This site offers an antibody little to bury. Short strands and loops mix small hydrophobic side chains with threonines, charged groups and backbone polar atoms, so a binder must collect scattered nonpolar contacts while satisfying the hydrogen bonds it covers.

The target is a proteinase inhibitor I42 chagasin domain-containing protein from unclassified Spirochaetota: MLFACAVKPAVTVTDVDNGTKVEIQSGEFLAVKLEAQLGTGYGWKVVSESEELVLKGEPEQVSKQGHKPGGPDIQTFKFKAVKKGETTLRLQYIEAWKKKSKPLKEYTITVIVK

The starting binder is an antibody Fv: VH: EVQLVESGGGLIQPGGSLRLSCAASGFTYDGSIDSWVRQAPGKGLEWVSVITSKGKTYYADSVKGRFTISRDNSKNTLYLQMSSLRAEDTAVYYCARIESVSQIYWGQGTMVTVSS VL: DIQMTQSPFTLSASVGDRVTITCRASQSVYDVLNWYQQKPGKAPKLLIYAASRLASGVPSRFSGSESGTDFTLTISSLQPEDFATYYCQQHFSLPLTFGQGTKVEIK

A model of the two together, with the target as the first chain:
Amino acid sequence: MLFACAVKPAVTVTDVDNGTKVEIQSGEFLAVKLEAQLGTGYGWKVVSESEELVLKGEPEQVSKQGHKPGGPDIQTFKFKAVKKGETTLRLQYIEAWKKKSKPLKEYTITVIVK
Amino acid sequence: EVQLVESGGGLIQPGGSLRLSCAASGFTYDGSIDSWVRQAPGKGLEWVSVITSKGKTYYADSVKGRFTISRDNSKNTLYLQMSSLRAEDTAVYYCARIESVSQIYWGQGTMVTVSS
Amino acid sequence: DIQMTQSPFTLSASVGDRVTITCRASQSVYDVLNWYQQKPGKAPKLLIYAASRLASGVPSRFSGSESGTDFTLTISSLQPEDFATYYCQQHFSLPLTFGQGTKVEIK
Repeated sequence: MLFACAVKPAVTVTDVDNGTKVEIQSGEFLAVKLEAQLGTGYGWKVVSESEELVLKGEPEQVSKQGHKPGGPDIQTFKFKAVKKGETTLRLQYIEAWKKKSKPLKEYTITVIVK
Repeated sequence: EVQLVESGGGLIQPGGSLRLSCAASGFTYDGSIDSWVRQAPGKGLEWVSVITSKGKTYYADSVKGRFTISRDNSKNTLYLQMSSLRAEDTAVYYCARIESVSQIYWGQGTMVTVSS
Repeated sequence: DIQMTQSPFTLSASVGDRVTITCRASQSVYDVLNWYQQKPGKAPKLLIYAASRLASGVPSRFSGSESGTDFTLTISSLQPEDFATYYCQQHFSLPLTFGQGTKVEIK
């Protein structure tokens, strides 16, 4: 198998879905796609812990308008639903080296695994 | 039963102001995303404004500076304050509540007519 | 802004026909696309979310699919209650945008 297909997420949520609820089935994937200015030293980090969701792989980063320096990027976090239940997924937009631990933004969704 | 009921529409002259209300019942009012969508007579749907569960607001370019979305959690009511109304704002205005990505509720709309 | 181009604008069909409606995004919206049904004088009703997932209570004759920036709504066997206008909507990026609509009429 030279090139295996990546698992396609069942549901994708974005910046506009902040505060919403998401239903997914056990074994399905949830993608969280958030805009970031990675060249500023800020980025999204997962700050919640959950039995229901497992973060899979390193977060992907794709320029919103191609690979242009200084332009916005989209960070993608992919979670597998592994246990039925309700959980809160939280991410914070923070400076990478932690000198300033105060986040600029938060992202929160309620995930219901069925 | 979940219901959204819009009110406050009517006939108004250009330059006038009007406040639309969207009363919600059967919801737990603690985390929804609420939106206004309009439809001019015989035309398609056009997004107007959204307020997130955290209270952040966004507007279509065509209404920025003239319309204000707000929400009163104690009354379970969404508002659209419209000012400097133009003929192009003539439409049925729907409120929509996003309880989850798969559960989106709509009211039946209220008509706003902007005419001399 | 992401433009959603819907085709056809009007479609005449008979009960029992297979109906296909297409929506093209001007740039990637991933699977962050909804399909709505609207009957005259009524509010829109969510049919499909996440490009391909049926909303609760929606009959299985409705389906959605995606290929790149092309999205398709299919009604496998048209029923009398399916004569309506259908809209796609992306909510990946602000401003939120709808397709122009496809009116499905009785032939």

Nothing here has been made or assayed, and all structures and binding effects are predictions. Numbering is sequential along each chain. Binder residues are marked HC (heavy chain) or LC (light chain); unmarked residues belong to the target. Each design modifies the baseline, the best design so far.

## Design 1: HC position 101

Proline in place of HC Val101 underperforms badly in silico. In CDR-H3, the valine rests against target Val22 and shares a backbone hydrogen bond with Lys21. The variant has no reliable binding mode. Proline lacks an amide hydrogen and restricts the backbone, so it may disrupt that pairing.

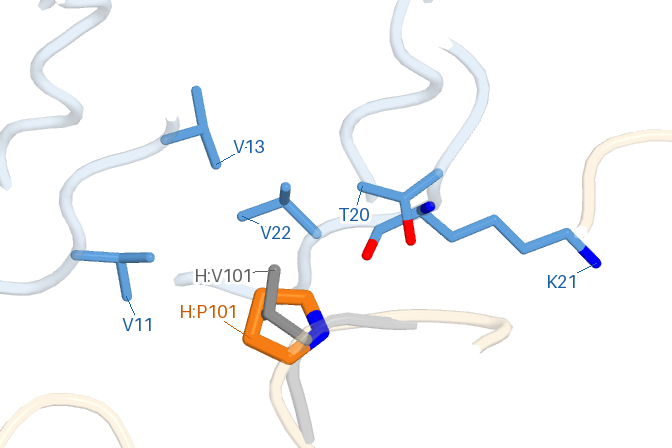
HC Val101 to proline, overlaid on the baseline pose near target Lys21 and Val22, with old side chain gray, new orange and target blue. These views use one predicted model apiece and draw its polar contacts as dashes; some don't hold up in repeat predictions, and the text doesn't count them.

## Design 2: LC position 31

Glutamate in place of LC Asp31 is expected to reduce affinity sharply. This CDR-L1 aspartate hydrogen-bonds to both the backbone and side chain of target Thr12, whereas the variant cannot be placed confidently. The charge is unchanged, suggesting that the extra methylene overshoots.

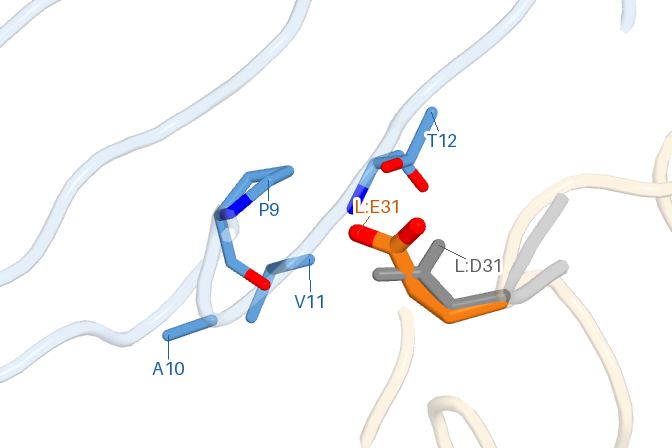
LC Asp31 to glutamate, overlaid on the baseline pose beside target Pro9 through Thr12.

## Design 3: HC positions 33 and 102

Arginine in place of HC Ile33, with histidine in place of HC Ser102, underperforms in silico. The CDR-H1 isoleucine touches target Asp17 and Thr20. Arginine instead forms a salt bridge with Asp17, contacts Val16 and hydrogen-bonds to its backbone. Histidine lies against Glu23 but loses serine's hydrogen bond to it. Either mutation could be responsible; a new salt bridge does not guarantee a net gain.

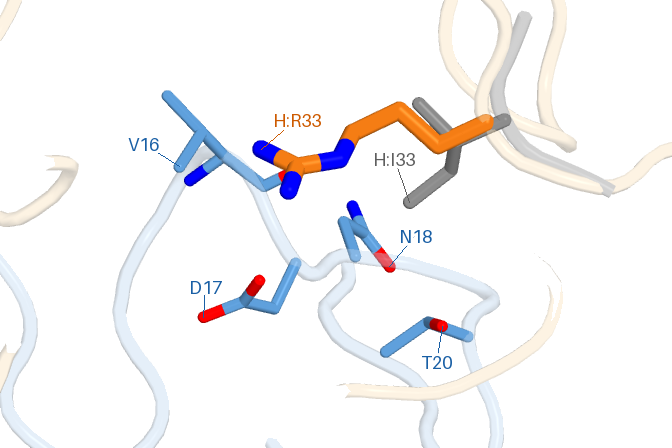
HC Ile33 to arginine, with target Val16, Asp17 and Thr20.

## Design 4: HC position 53

Glycine in place of HC Ser53 is predicted to destabilize the complex severely. The CDR-H2 serine sits against target Gly19, and without it no convincing pose emerges. Glycine may leave a gap or loosen the loop.

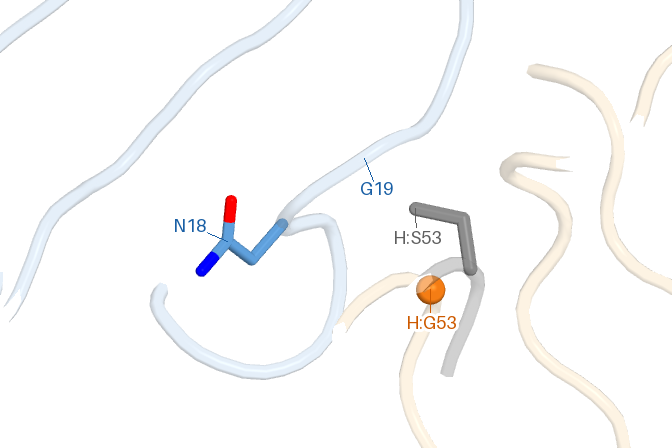
HC Ser53 to glycine, near target Asn18 and Gly19.

## Design 5: HC position 99

With arginine in place of HC Glu99, predicted affinity falls steeply. The CDR-H3 glutamate only grazes target Thr20 and Lys21, yet the variant's placement is uncertain. A longer, positive side chain near that lysine could bring repulsion or crowding.

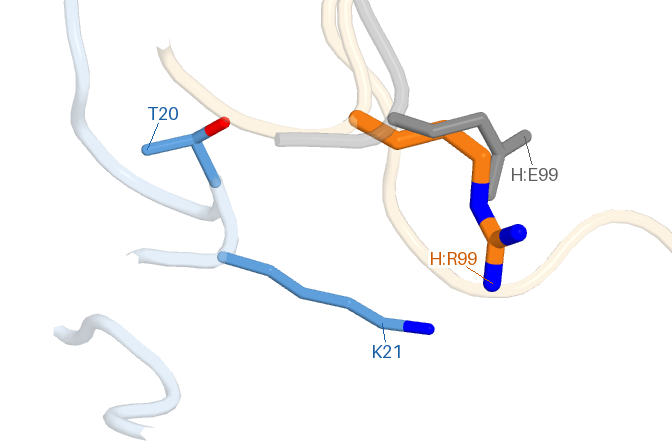
HC Glu99 to arginine, overlaid on the baseline pose by target Thr20 and Lys21.

## Design 6: LC position 50

Phenylalanine in place of LC Ala50 underperforms by a wide margin in silico. The CDR-L2 alanine brushes target Ala10 and Val11, and the variant yields no dependable pose. There is probably too little room for a ring.

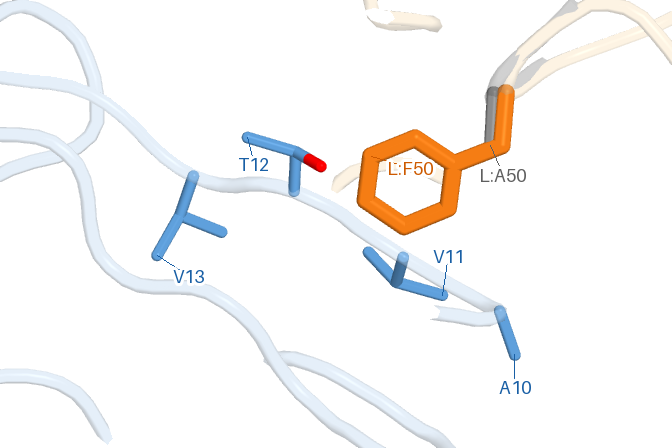
LC Ala50 to phenylalanine, overlaid on the baseline pose along target Ala10 through Val13.

## Design 7: LC position 96

Tryptophan in place of LC Leu96 is expected to enhance affinity greatly. The CDR-L3 leucine makes no lasting target contact, but the larger indole reaches Val16, plausibly burying more nonpolar surface. HC Ile33 also gains Val16 while leaving Asp17, and HC Val101 loses its Lys21 backbone bond and its packing against Val22. This design becomes the baseline.

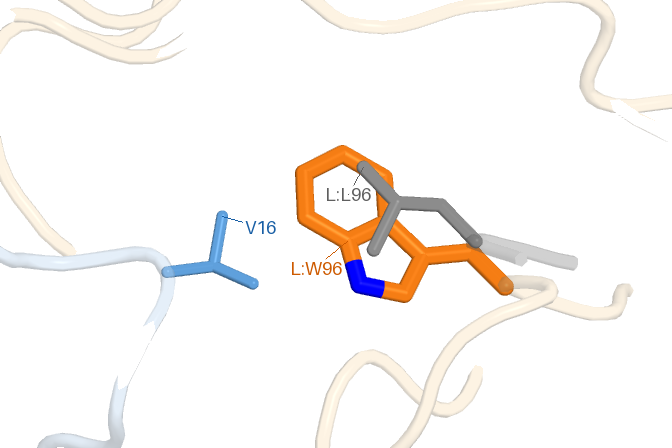
LC Leu96 to tryptophan, with target Val16.

## Design 8: LC positions 27 and 53

Leucine in place of LC Gln27, plus tyrosine in place of LC Arg53, is predicted to destabilize the complex. Glutamine's faint contact with target Gln65 disappears. The CDR-L2 arginine touches Ala10 and Val11, hydrogen-bonds to the Ala10 backbone and forms a salt bridge with Glu28; tyrosine keeps only the Ala10 packing. Those losses may matter, but the mutations' effects cannot be separated.

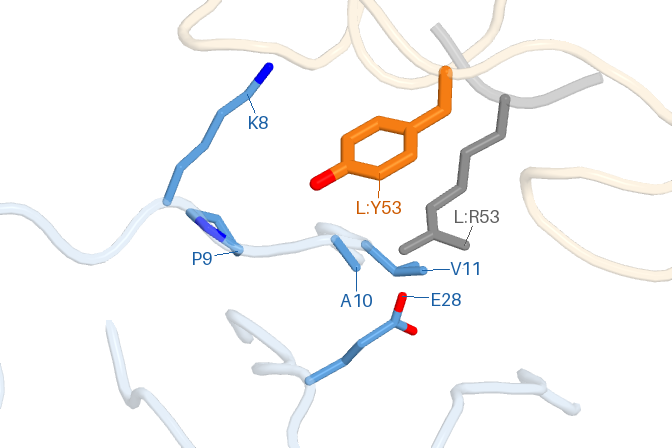
LC Arg53 to tyrosine, near target Ala10, Val11 and Glu28.

## Design 9: HC position 54

Glycine in place of HC Lys54 underperforms in silico. The CDR-H2 lysine leans on target Asn18, which glycine no longer contacts. Lost packing or added flexibility presumably outweighs a new backbone bond between HC Glu99 and target Lys21.

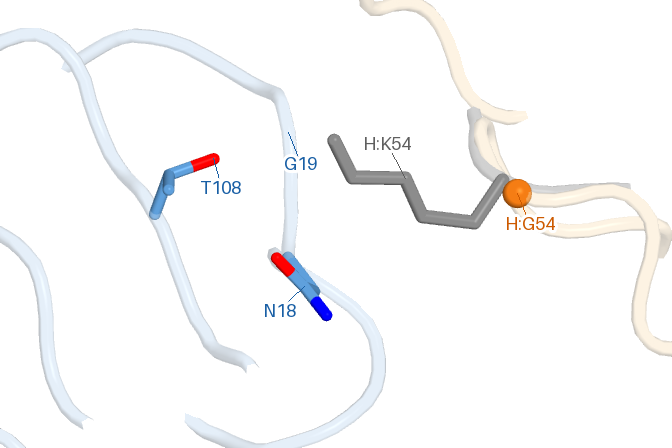
HC Lys54 to glycine, near target Asn18 and Gly19.

## Design 10: HC position 100 and LC position 53

Aspartate in place of HC Ser100, with leucine in place of LC Arg53, is expected to reduce affinity drastically. The serine lies against target Lys21, while the arginine engages Ala10, Val11 and Glu28. No trustworthy pose remains. Aspartate might be repelled by nearby Glu23, but neither mutation can be singled out.

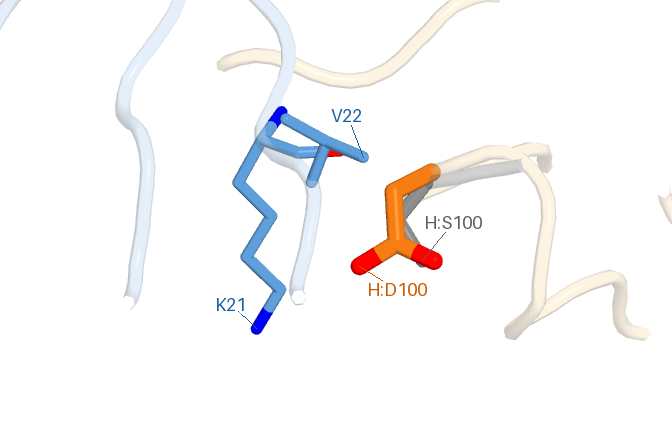
HC Ser100 to aspartate, overlaid on the baseline pose by target Lys21 and Val22.

## Design 11: HC position 101

Proline in place of HC Val101, now alongside LC Trp96, outperforms the baseline in silico. Here the valine only skims the target, whereas proline settles against Val11 and Val22. HC Glu99 gains a backbone bond to Lys21, HC Ser100 hydrogen-bonds to Glu23 and HC Ile33 regains Asp17, although LC Phe92 loses Lys33.

Why the reversal from Design 1? Valine's backbone bond is already gone, so proline probably has less to disrupt. The mutation is carried forward.

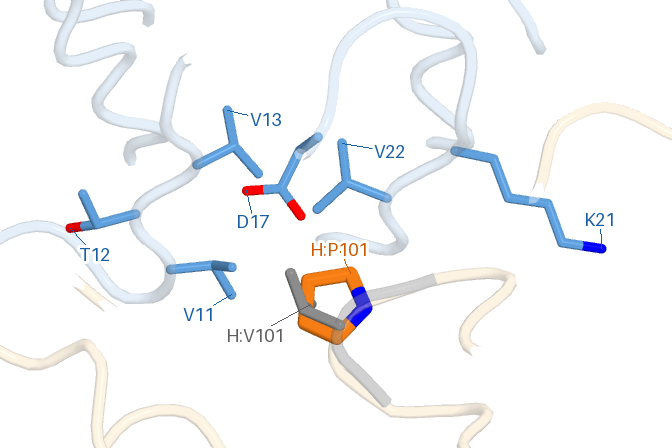
HC Val101 to proline, with target Val11, Lys21 and Val22.

## Design 12: LC positions 27 and 31

Leucine in place of LC Gln27, with asparagine in place of LC Asp31, is predicted to stabilize the complex. Leucine packs against target Gln65, which glutamine scarcely reaches. Asparagine keeps the bond to the Thr12 side chain and trades the Thr12 backbone for those of Pro9 and Ala10. It matches aspartate's length but can donate hydrogen bonds, which may suit backbone carbonyls.

Further hydrogen bonds link HC Tyr29 to Thr110, HC Ser53 to the Gly19 backbone, and the LC Ser28 backbone to Gln65. Both mutations join the baseline, their individual contributions unresolved.

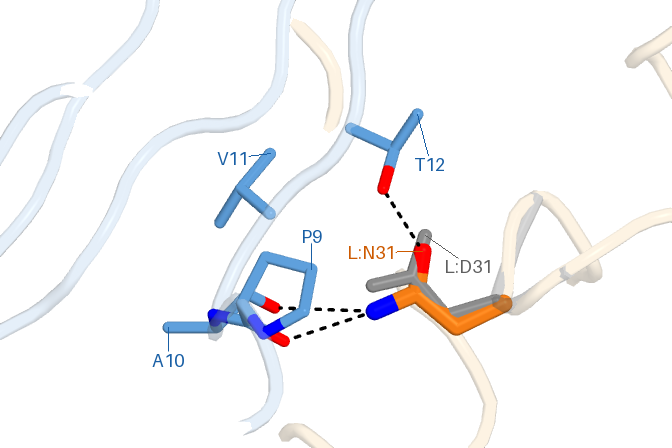
LC Asp31 to asparagine, beside target Pro9, Ala10 and Thr12.

## Design 13: LC position 53

Isoleucine in place of LC Arg53 leaves predicted affinity about the same. The Glu28 salt bridge goes, and packing against target Ala10 fades to a light touch on Ala10 and Val11. The bridge seems dispensable here, which cautions against blaming its loss for Designs 8 and 10. The baseline keeps arginine.

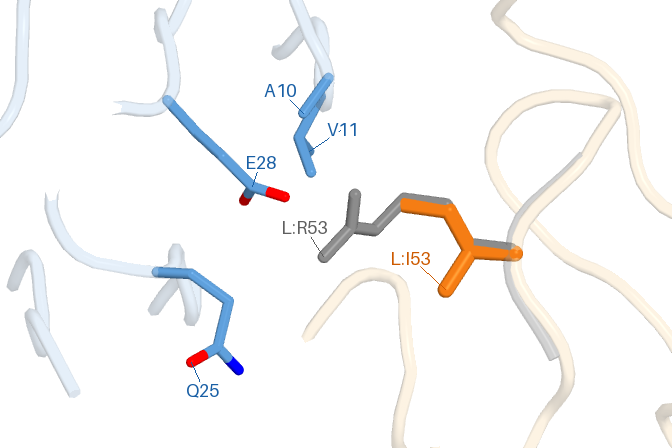
LC Arg53 to isoleucine, near target Ala10, Val11 and Glu28.

## Design 14: HC positions 29 and 31

Phenylalanine in place of both HC Tyr29 and HC Gly31 performs comparably in silico. HC Phe29 preserves packing on target Thr20 and Lys21 but, lacking a hydroxyl, drops the bonds to Thr110 and the Thr20 backbone. HC Phe31, like glycine, hardly reaches Gly19 and Thr20. HC Ser53 shifts its backbone partner from Gly19 to Asn18. The effects may be small or offsetting, and neither mutation is kept.

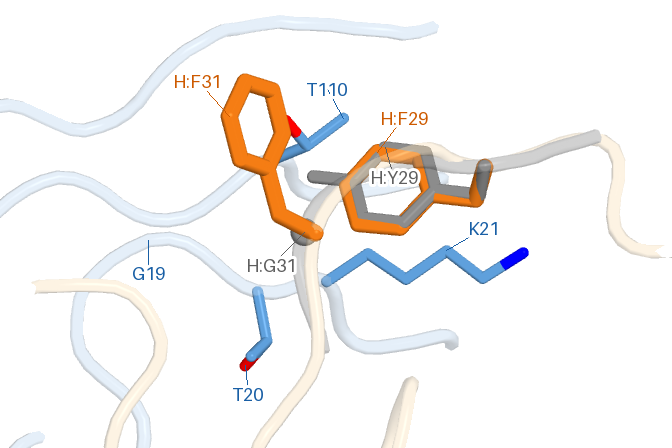
HC Tyr29 and HC Gly31 to phenylalanine, near target Gly19, Thr20, Lys21 and Thr110.

## Design 15: HC position 53

Asparagine in place of HC Ser53 is expected to leave affinity essentially unchanged. It still touches target Gly19 but loses the backbone hydrogen bond, and HC Tyr29 releases Thr110. Compared with Design 4, this suggests that having a side chain matters more than that bond. Serine stays.

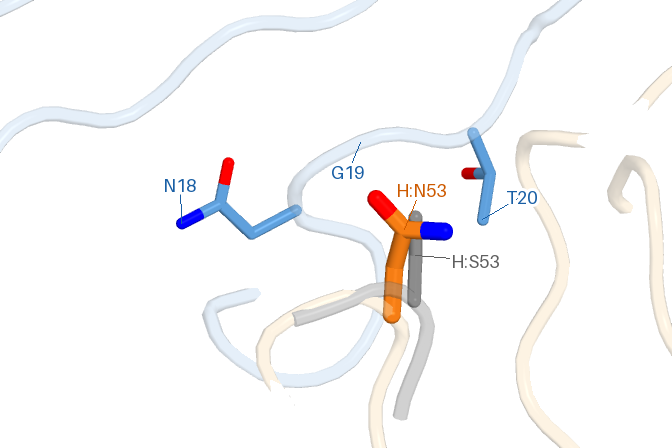
HC Ser53 to asparagine, by target Asn18, Gly19 and Thr20.

## What the predictions favor

Design 12 is the overall best, combining HC Pro101 with LC Leu27, LC Asn31 and LC Trp96. It far outperforms the start in silico, with a confidently modelled interface.

Its sequence is: VH: EVQLVESGGGLIQPGGSLRLSCAASGFTYDGSIDSWVRQAPGKGLEWVSVITSKGKTYYADSVKGRFTISRDNSKNTLYLQMSSLRAEDTAVYYCARIESPSQIYWGQGTMVTVSS VL: DIQMTQSPFTLSASVGDRVTITCRASLSVYNVLNWYQQKPGKAPKLLIYAASRLASGVPSRFSGSESGTDFTLTISSLQPEDFATYYCQQHFSLPWTFGQGTKVEIK

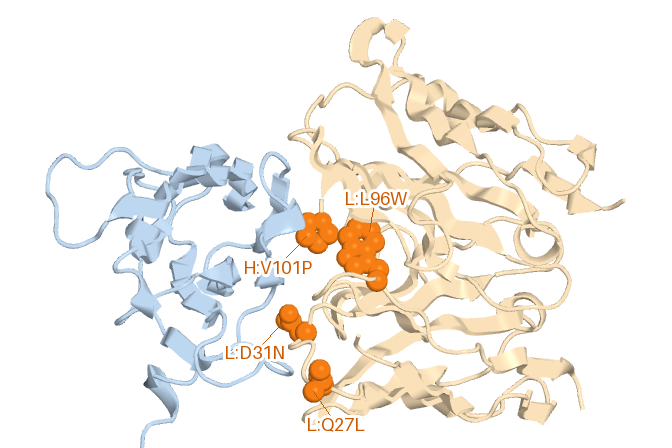
The final complex, target pale blue and binder pale orange, with mutated side chains as orange spheres.

The predictions favor hydrophobic cover for the target's valines: a large aromatic at LC 96, beside LC Leu94 and HC Ile33, for Val16, and, once that tryptophan is present, proline at HC 101 for Val11 and Val22. Polar patches suit short hydrogen-bonding residues: asparagine at LC 31 for Pro9, Ala10 and Thr12 (adopted together with LC Leu27 against Gln65), and serines at HC 100 and 102 for Glu23. CDR-H2 needs side chains against Asn18 and Gly19, while the Glu28 salt bridge appears optional.

The models disfavor glycine at HC 53 or 54, arginine at HC 99, a bulky ring at LC 50 and the extra length of glutamate at LC 31.